# Designing a nanobody against an ArsR family regulator

A phenylalanine set among lysines and arginines on a β-strand is the most distinctive residue of this site, which also takes in a helix and a second strand. The target is an ArsR family transcriptional regulator from Candidatus Woesearchaeota, possibly just one domain of it, and the binder is a 118-residue nanobody.

Target sequence: MYIDMMSDLNLFKALGEETKHKILQVLSDGERCACEIPSKIDRTQSNTSMHLAKLLEWGIIKFRRDGKKILYSIKDNRVNALFKVLKVKK

Starting nanobody: QVQLQESGGGLVQAGGSLRLSCAASGTISDLGLVGWYRQAPGKERELVAGIYFDDNTNYADSVKSRFTISRDNAKNTVYLQMNSLKPEDTAVYYCAAMESDDGGTRYWGQGTQVTVSS

A model of the two together, with the target as the first chain:
């Protein structure tokens, strides 16, 4: 399917970009508050937010509201599968 | 279902300003994430600005400091104030919204043309 092929390309683009890769590593352990992610990946909040927005657009991650907090998590299950193949430790 | 209607586009000279509006209709009680995207002819659609339910915002580097996204929850409307417009900002601007749930249901407007003449 054409849409499936574009989804694959976006996943590879995300994993090949340093900041997005780091975000996905952090989220591979489970859901995280938006407030935690910049410090965990050693990036500014502004830089982190733009990468998160792209990952949301590509359907690789999702978010939910928990009171006043924004929580991000992996949506595309292939992320964890690929990290396992690459033997990336949590 | 949420329907999104953009307005406020048009022709403006470089250096000018426009304000885009995105009015939501339907039943979405909070606009969990609303964003403005743009697409110039022959180019990929790109995110311009986004605003979350808690007023946390983000901007593309190319528009930072010139564009401001804001929300009026009472009117269920999101605005994009565009200042210091450049010919490079010429595009069709789309409003998009995503509900804050696991499904991430996404809605798109029809778009509004912004043309910046030199």

Nothing here is measured in a lab: every structure and every effect is a computed prediction. Each candidate makes one mutation in the running best and is compared with it. Residues are numbered sequentially along each chain, not by an antibody scheme.

## 1. E99Y

The binder's E99, in CDR3, only grazes target F63. Tyrosine here is predicted to be harmful, and the starting design stays. The mutant cannot be placed reliably on the target, and the faint original contact does not explain why.

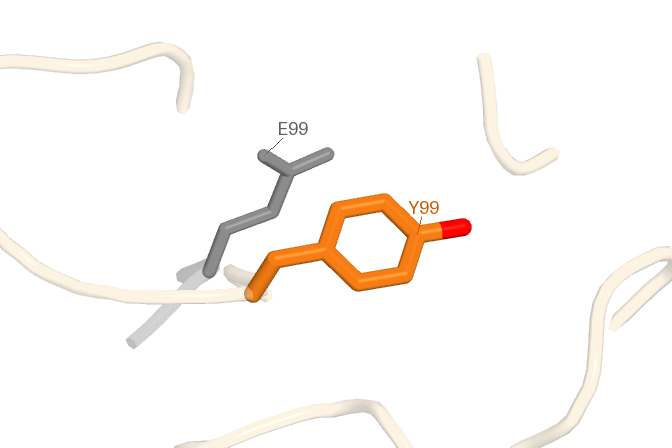
E99Y, with the old side chain gray and the new one orange; target residues, blue in these close-ups, are too distant to appear here. Only one of the repeated predictions is pictured each time, with dashes for its possible hydrogen bonds; the discussion ignores those that don't recur across predictions.

## 2. Y52N

In CDR2, the binder's Y52 lies against target I70 and Y72 and hydrogen-bonds to the latter. Changing it to asparagine is expected to hurt, so tyrosine stays. No dependable binding arrangement emerges. Asparagine probably lacks the reach and ring surface to cover this nonpolar patch.

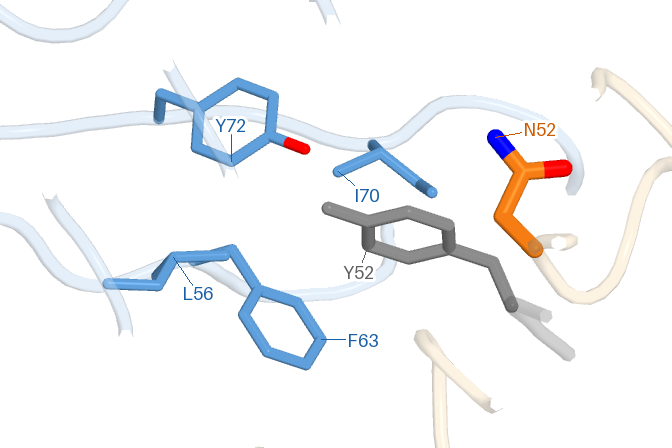
Y52N beside target L56, F63, I70 and Y72.

## 3. D30F

D30, in the binder's CDR1, forms a salt bridge with target R65. The phenylalanine candidate is expected to be a weaker binder and is dropped. Its position on the target is uncertain, but losing the charge that pairs with the arginine is a plausible cause.

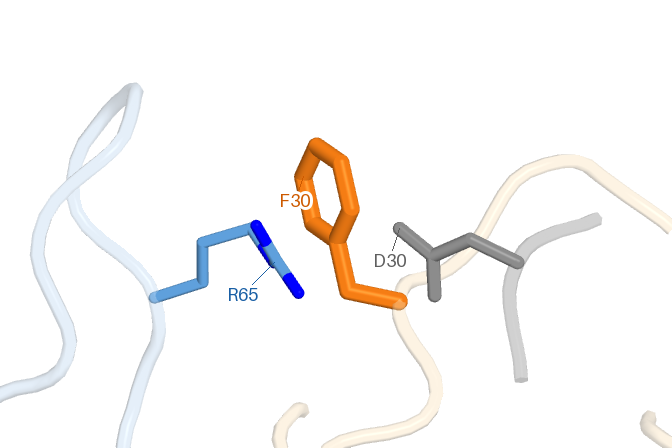
D30F with target R65.

## 4. N58F

The binder's N58, in CDR2, rests on S49 and M50 of the target helix. Phenylalanine is predicted to stabilize the complex greatly, and this candidate becomes the running best.

The ring covers target S46, S49, M50 and A53. Small side chains and a flexible methionine likely offer a shallow bed for a flat, nonpolar group. Elsewhere, binder Y37 and N56 gain hydrogen bonds to target E57 and Q45, and binder L47 reaches target K54, while binder D54 leaves target I70.

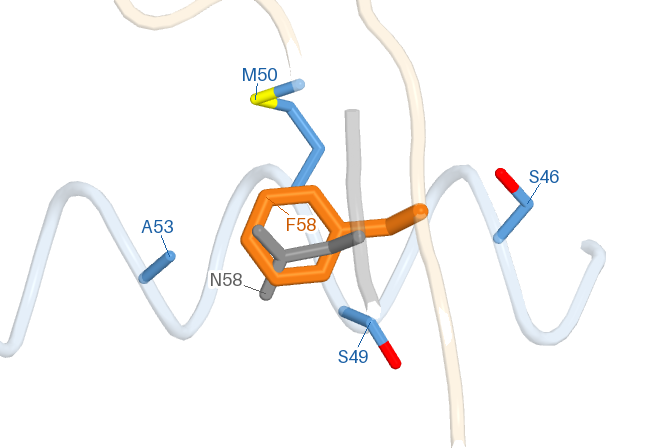
N58F against target S46, S49, M50 and A53.

## 5. S100G

S100, in the binder's CDR3, sits against target F63. Glycine is predicted to be harmful and is not kept. It only skims target F63 and R64, although binder S29 and D101 gain backbone hydrogen bonds to target R65 and F63. Losing the β-carbon probably costs packing and loosens the loop.

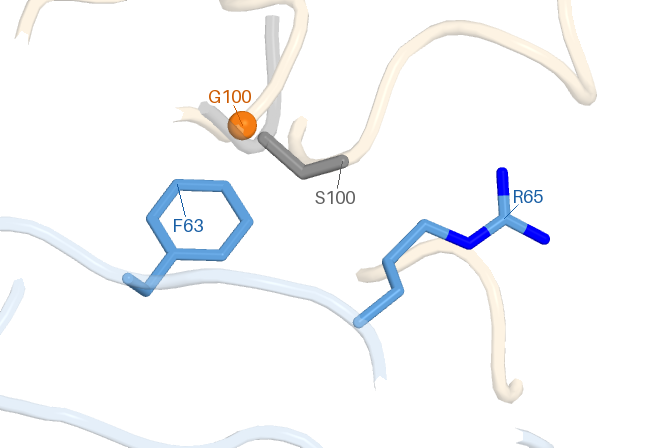
S100G near target F63 and R65.

## 6. F58Y

Tyrosine adds a hydroxyl to the binder's F58, which spans target S46, S49, M50 and A53. The mutation is expected to hurt badly, so phenylalanine remains. The new ring misses target S46, and binder Y37 and L47 lose their links to target E57 and K54. The hydroxyl may have no room or partner, pushing the helix out of register.

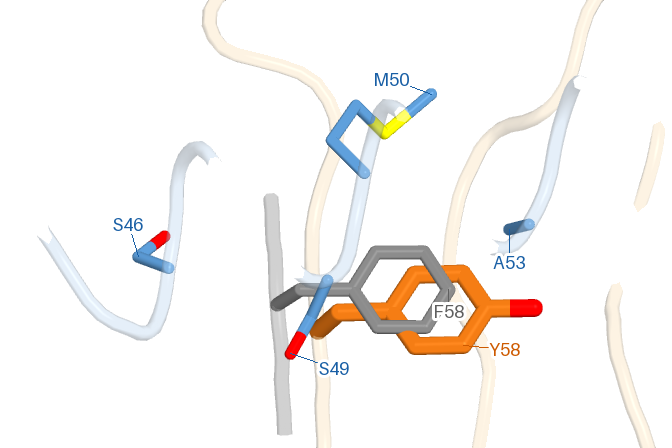
F58Y with target S46, S49, M50 and A53.

## 7. D102P

The binder's D102, in CDR3, makes a salt bridge with target K62 and a backbone hydrogen bond to target K75. Proline is predicted to be harmless but no improvement, and the running best stands.

Proline has no lasting contact with the target. Binder S100 and D101 move against target R64, however, and D101 pairs its backbone with that of target F63. These gains may offset the lost salt bridge.

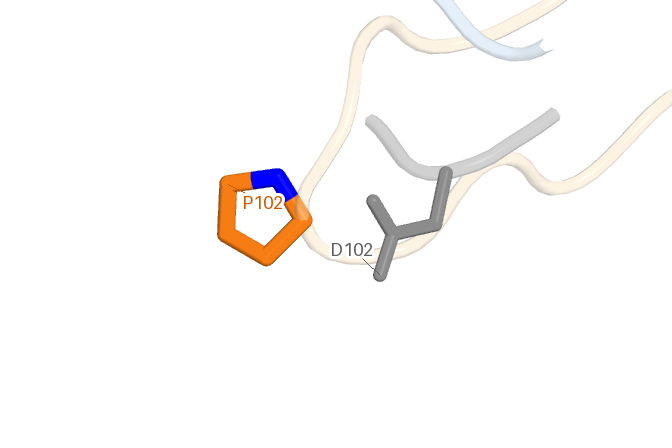
D102P, with the old binder overlaid on the new pose and no target residue near enough to draw.

## 8. F58W

Tryptophan puts a larger ring system in place of the binder's F58, over target S46, S49, M50 and A53. This candidate is expected to be a much weaker binder and is set aside. Contact with target S46 disappears, as do the bonds from binder Y37 to target E57 and binder D102 to target K62. The indole seems too bulky to sit as phenylalanine does.

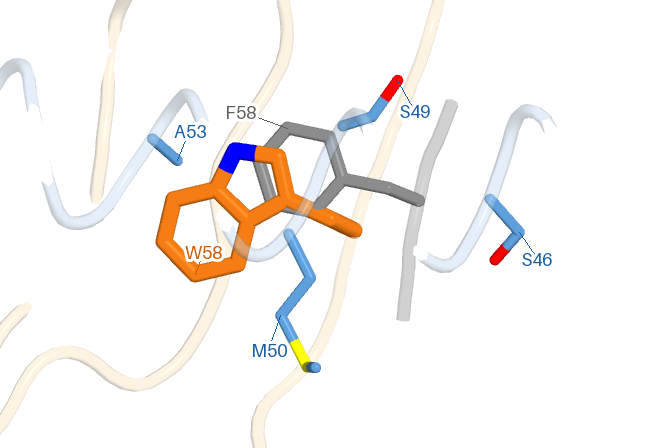
F58W with target S46, S49, M50 and A53.

## 9. Y52W

In the running best, binder Y52 touches target F63, I70 and Y72 and hydrogen-bonds to Y72. Tryptophan is predicted to destabilize the complex severely, so tyrosine is retained.

The larger ring also reaches target L56 but lacks the hydrogen bond, and binder L33, L47 and N56 lose their contacts with target F63, K54 and Q45. Taken with the asparagine result, this suggests a pocket suited to tyrosine's size and hydroxyl.

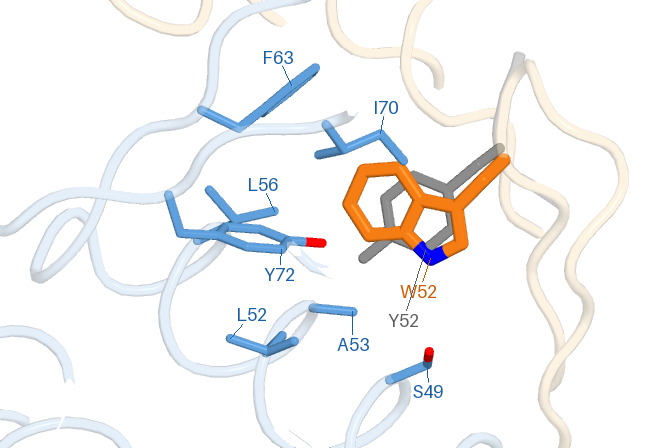
Y52W among target L56, F63, I70, Y72 and nearby helix residues.

## 10. F58V

Valine replaces the binder's F58, on target S46, S49, M50 and A53, with a short, branched side chain. It is predicted to be very harmful and is discarded. Valine reaches only target S49 and M50, and binder L47 comes away from target M50 and K54. Nonpolar character alone appears insufficient without the breadth of the ring.

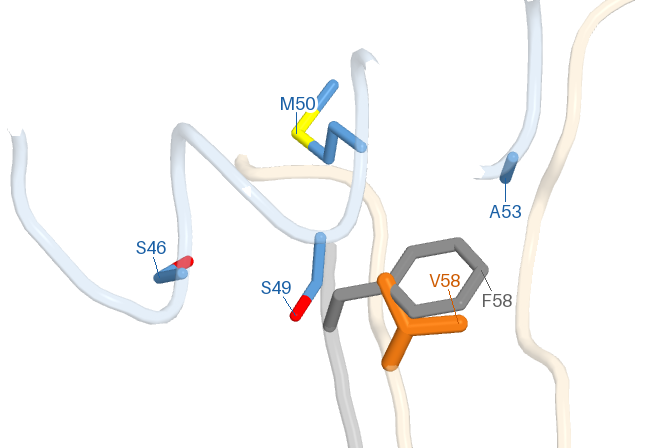
F58V with target S46, S49, M50 and A53.

## 11. G32Y

G32, in the binder's CDR1, just brushes target F63. Tyrosine is expected to neither help nor hurt, and glycine stays.

The new ring meets target L56, F63 and I70 and hydrogen-bonds to target Y72. Meanwhile, binder Y52 gives up target I70 and its own bond to Y72, turning toward target S49. One tyrosine apparently takes over the other's job, for no net gain.

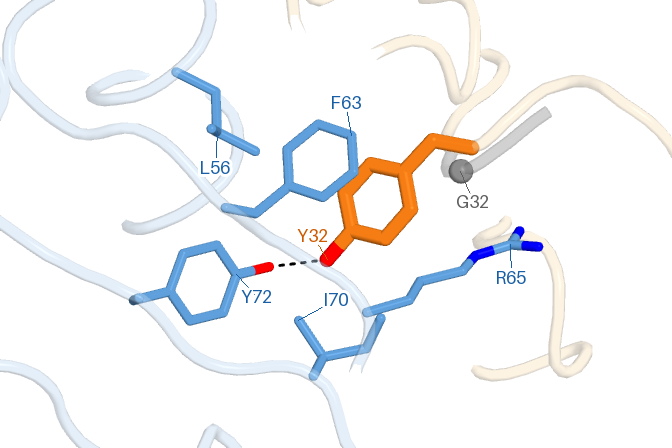
G32Y among target L56, F63, R65, I70 and Y72.

## 12. S100A

Alanine removes just the hydroxyl from the binder's S100, which leans on target F63. The mutation is predicted to be helpful and joins N58F in the running best.

The alanine nestles against target F63 and R64, and binder D54 regains target I70. Binder S29 and D101 form backbone hydrogen bonds to target R65 and F63, but they also do so with glycine. The advantage more likely comes from the methyl group, which fills a small space with no polar tip to satisfy.

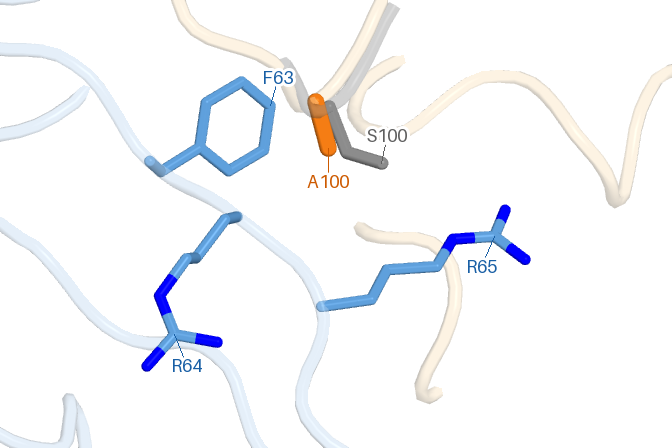
S100A beside target F63, R64 and R65.

## 13. F53D

The binder's F53, in CDR2, lies across target R65, K68 and I70. Aspartate is expected to make a weaker binder, so the ring is kept. The acid forms a salt bridge with target R65 but loses the packing. Arginine and lysine have long hydrocarbon stems, and covering them along with the isoleucine seems worth more than an exposed charge pair.

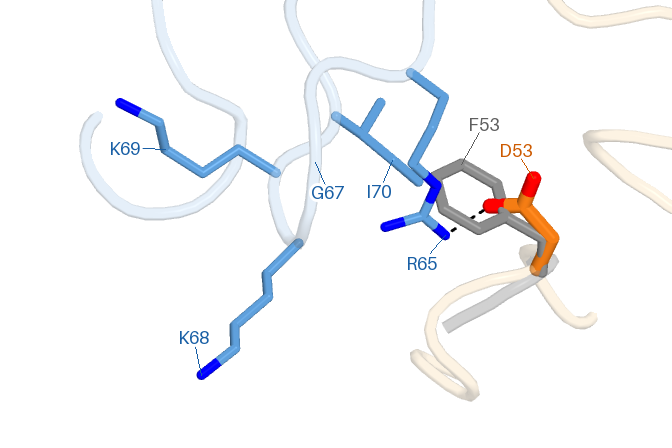
F53D near target R65, K68 and I70.

## 14. S29A

S29, in the binder's CDR1, has a backbone hydrogen bond to target R65. Alanine is predicted to be harmless, with no benefit, and is not adopted. It makes only glancing contact with that arginine, while binder L33 picks up target A53. The hydrogen bond probably contributes little.

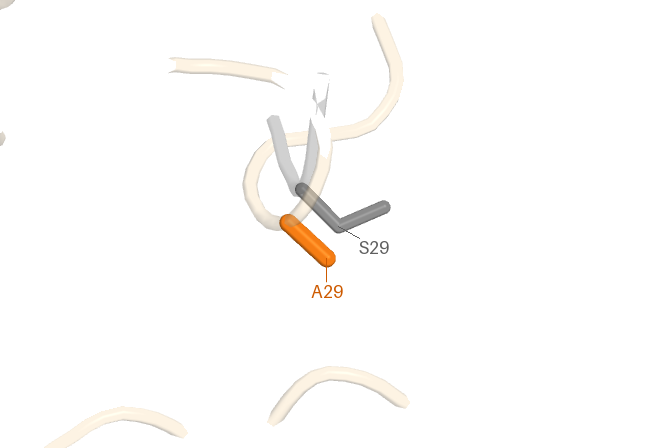
S29A, with no target residue close enough to show.

## 15. N56G

The binder's N56, in CDR2, touches and hydrogen-bonds to target Q45. Glycine is expected to leave binding about the same, and the running best is unchanged. Position 56 loses steady contact, and a few links elsewhere lapse, but binder Y59 gains a backbone hydrogen bond to target S46. The asparagine's contact appears replaceable.

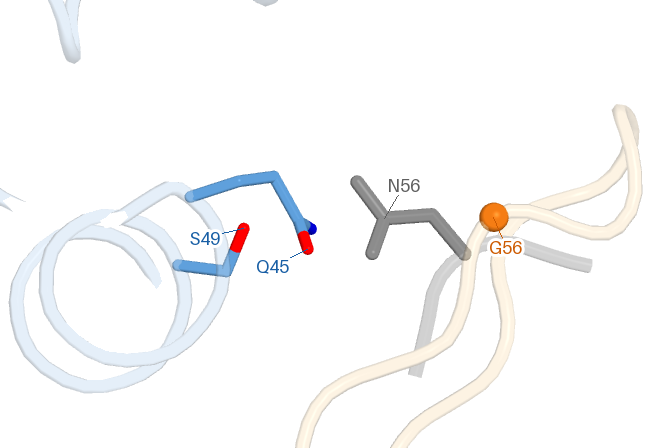
N56G near target Q45 and S49.

## 16. L33M

L33, in the binder's CDR1, sits against target F63. Methionine is predicted to destabilize the complex, so leucine stays. The longer chain touches target A53 as well as F63, but binder S29 and D54 lose target R65 and I70. Those contacts offer no clear explanation, though methionine's greater flexibility may be a cost.

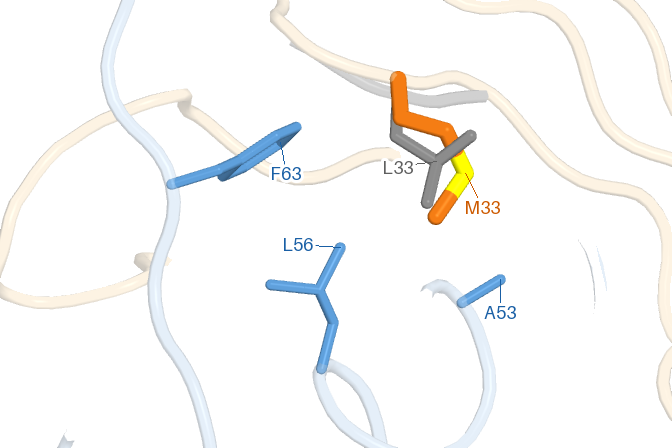
L33M with target A53, L56 and F63.

## 17. D54N

The binder's D54, in CDR2, rests against target I70. Asparagine, similar in shape but uncharged, is expected to help, and it is carried into the running best.

It hydrogen-bonds to the backbone of target K68 and lies against K68 and I70. The amide can donate a hydrogen bond, which aspartate cannot, and is probably easier to bury beside isoleucine. Binder A60 also reaches target M50, while the bonds from binder S29 and Y37 to target R65 and E57 are lost.

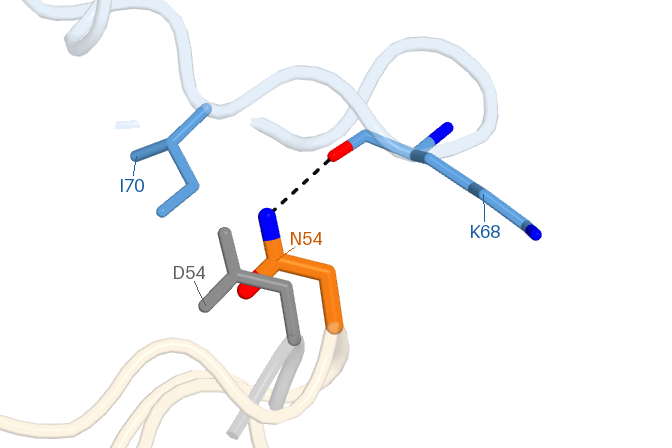
D54N with target K68 and I70.

## 18. N54E

Glutamate replaces the binder's N54, which touches target K68 and I70 and bonds to the K68 backbone. The mutation is predicted to be harmful, and asparagine remains. Glutamate trades those contacts for a salt bridge with target R65, and binder F53 loses target K68. Both acids fare worse than the amide, suggesting that this spot prefers a neutral donor.

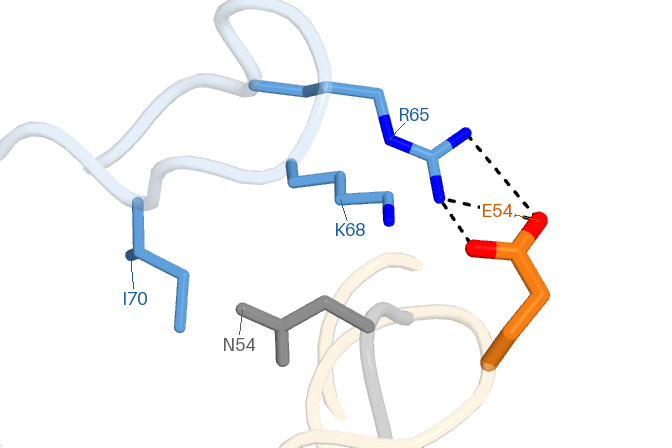
N54E near target R65, K68 and I70.

## The final design

The best design overall carries N58F, S100A and D54N. It is expected to be a much stronger binder than the start, and its interface is predicted with confidence.

Final nanobody: QVQLQESGGGLVQAGGSLRLSCAASGTISDLGLVGWYRQAPGKERELVAGIYFNDNTFYADSVKSRFTISRDNAKNTVYLQMNSLKPEDTAVYYCAAMEADDGGTRYWGQGTQVTVSS

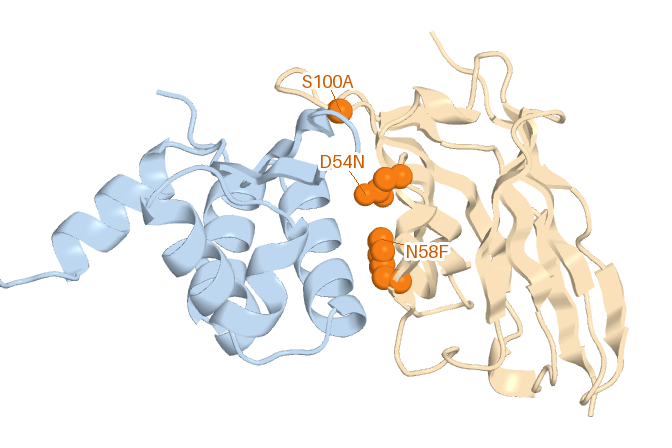
The whole final complex, with the target pale blue, the binder pale orange and the side chains that differ from the start as orange spheres.

## What this target wants

The predictions favor closely fitted rings in CDR2. Binder position 58 wants phenylalanine over the target helix at S46, S49, M50 and A53, where tyrosine, tryptophan and valine are all predicted to be far worse. Position 52 wants tyrosine, against target F63 and I70 and bonded to target Y72. Position 53 favors phenylalanine across target R65, K68 and I70, with a neutral amide at 54 to bond to the K68 backbone.

Around target F63, the predictions favor leucine at binder position 33 and a small methyl group at 100, beside the backbone pairing made by binder D101. They also support keeping binder D30 and E99, though those mutants give no reliable structure to explain why. Binder positions 29, 32, 56 and 102 tolerate the mutations tried, without gain.

The things to avoid, by these predictions, are oversized rings at 52 and 58, glycine at 100, and acids at 53 or 54. Although the target's strands are rich in positive charge, a new salt bridge to target R65 does not appear to repay the loss of close packing.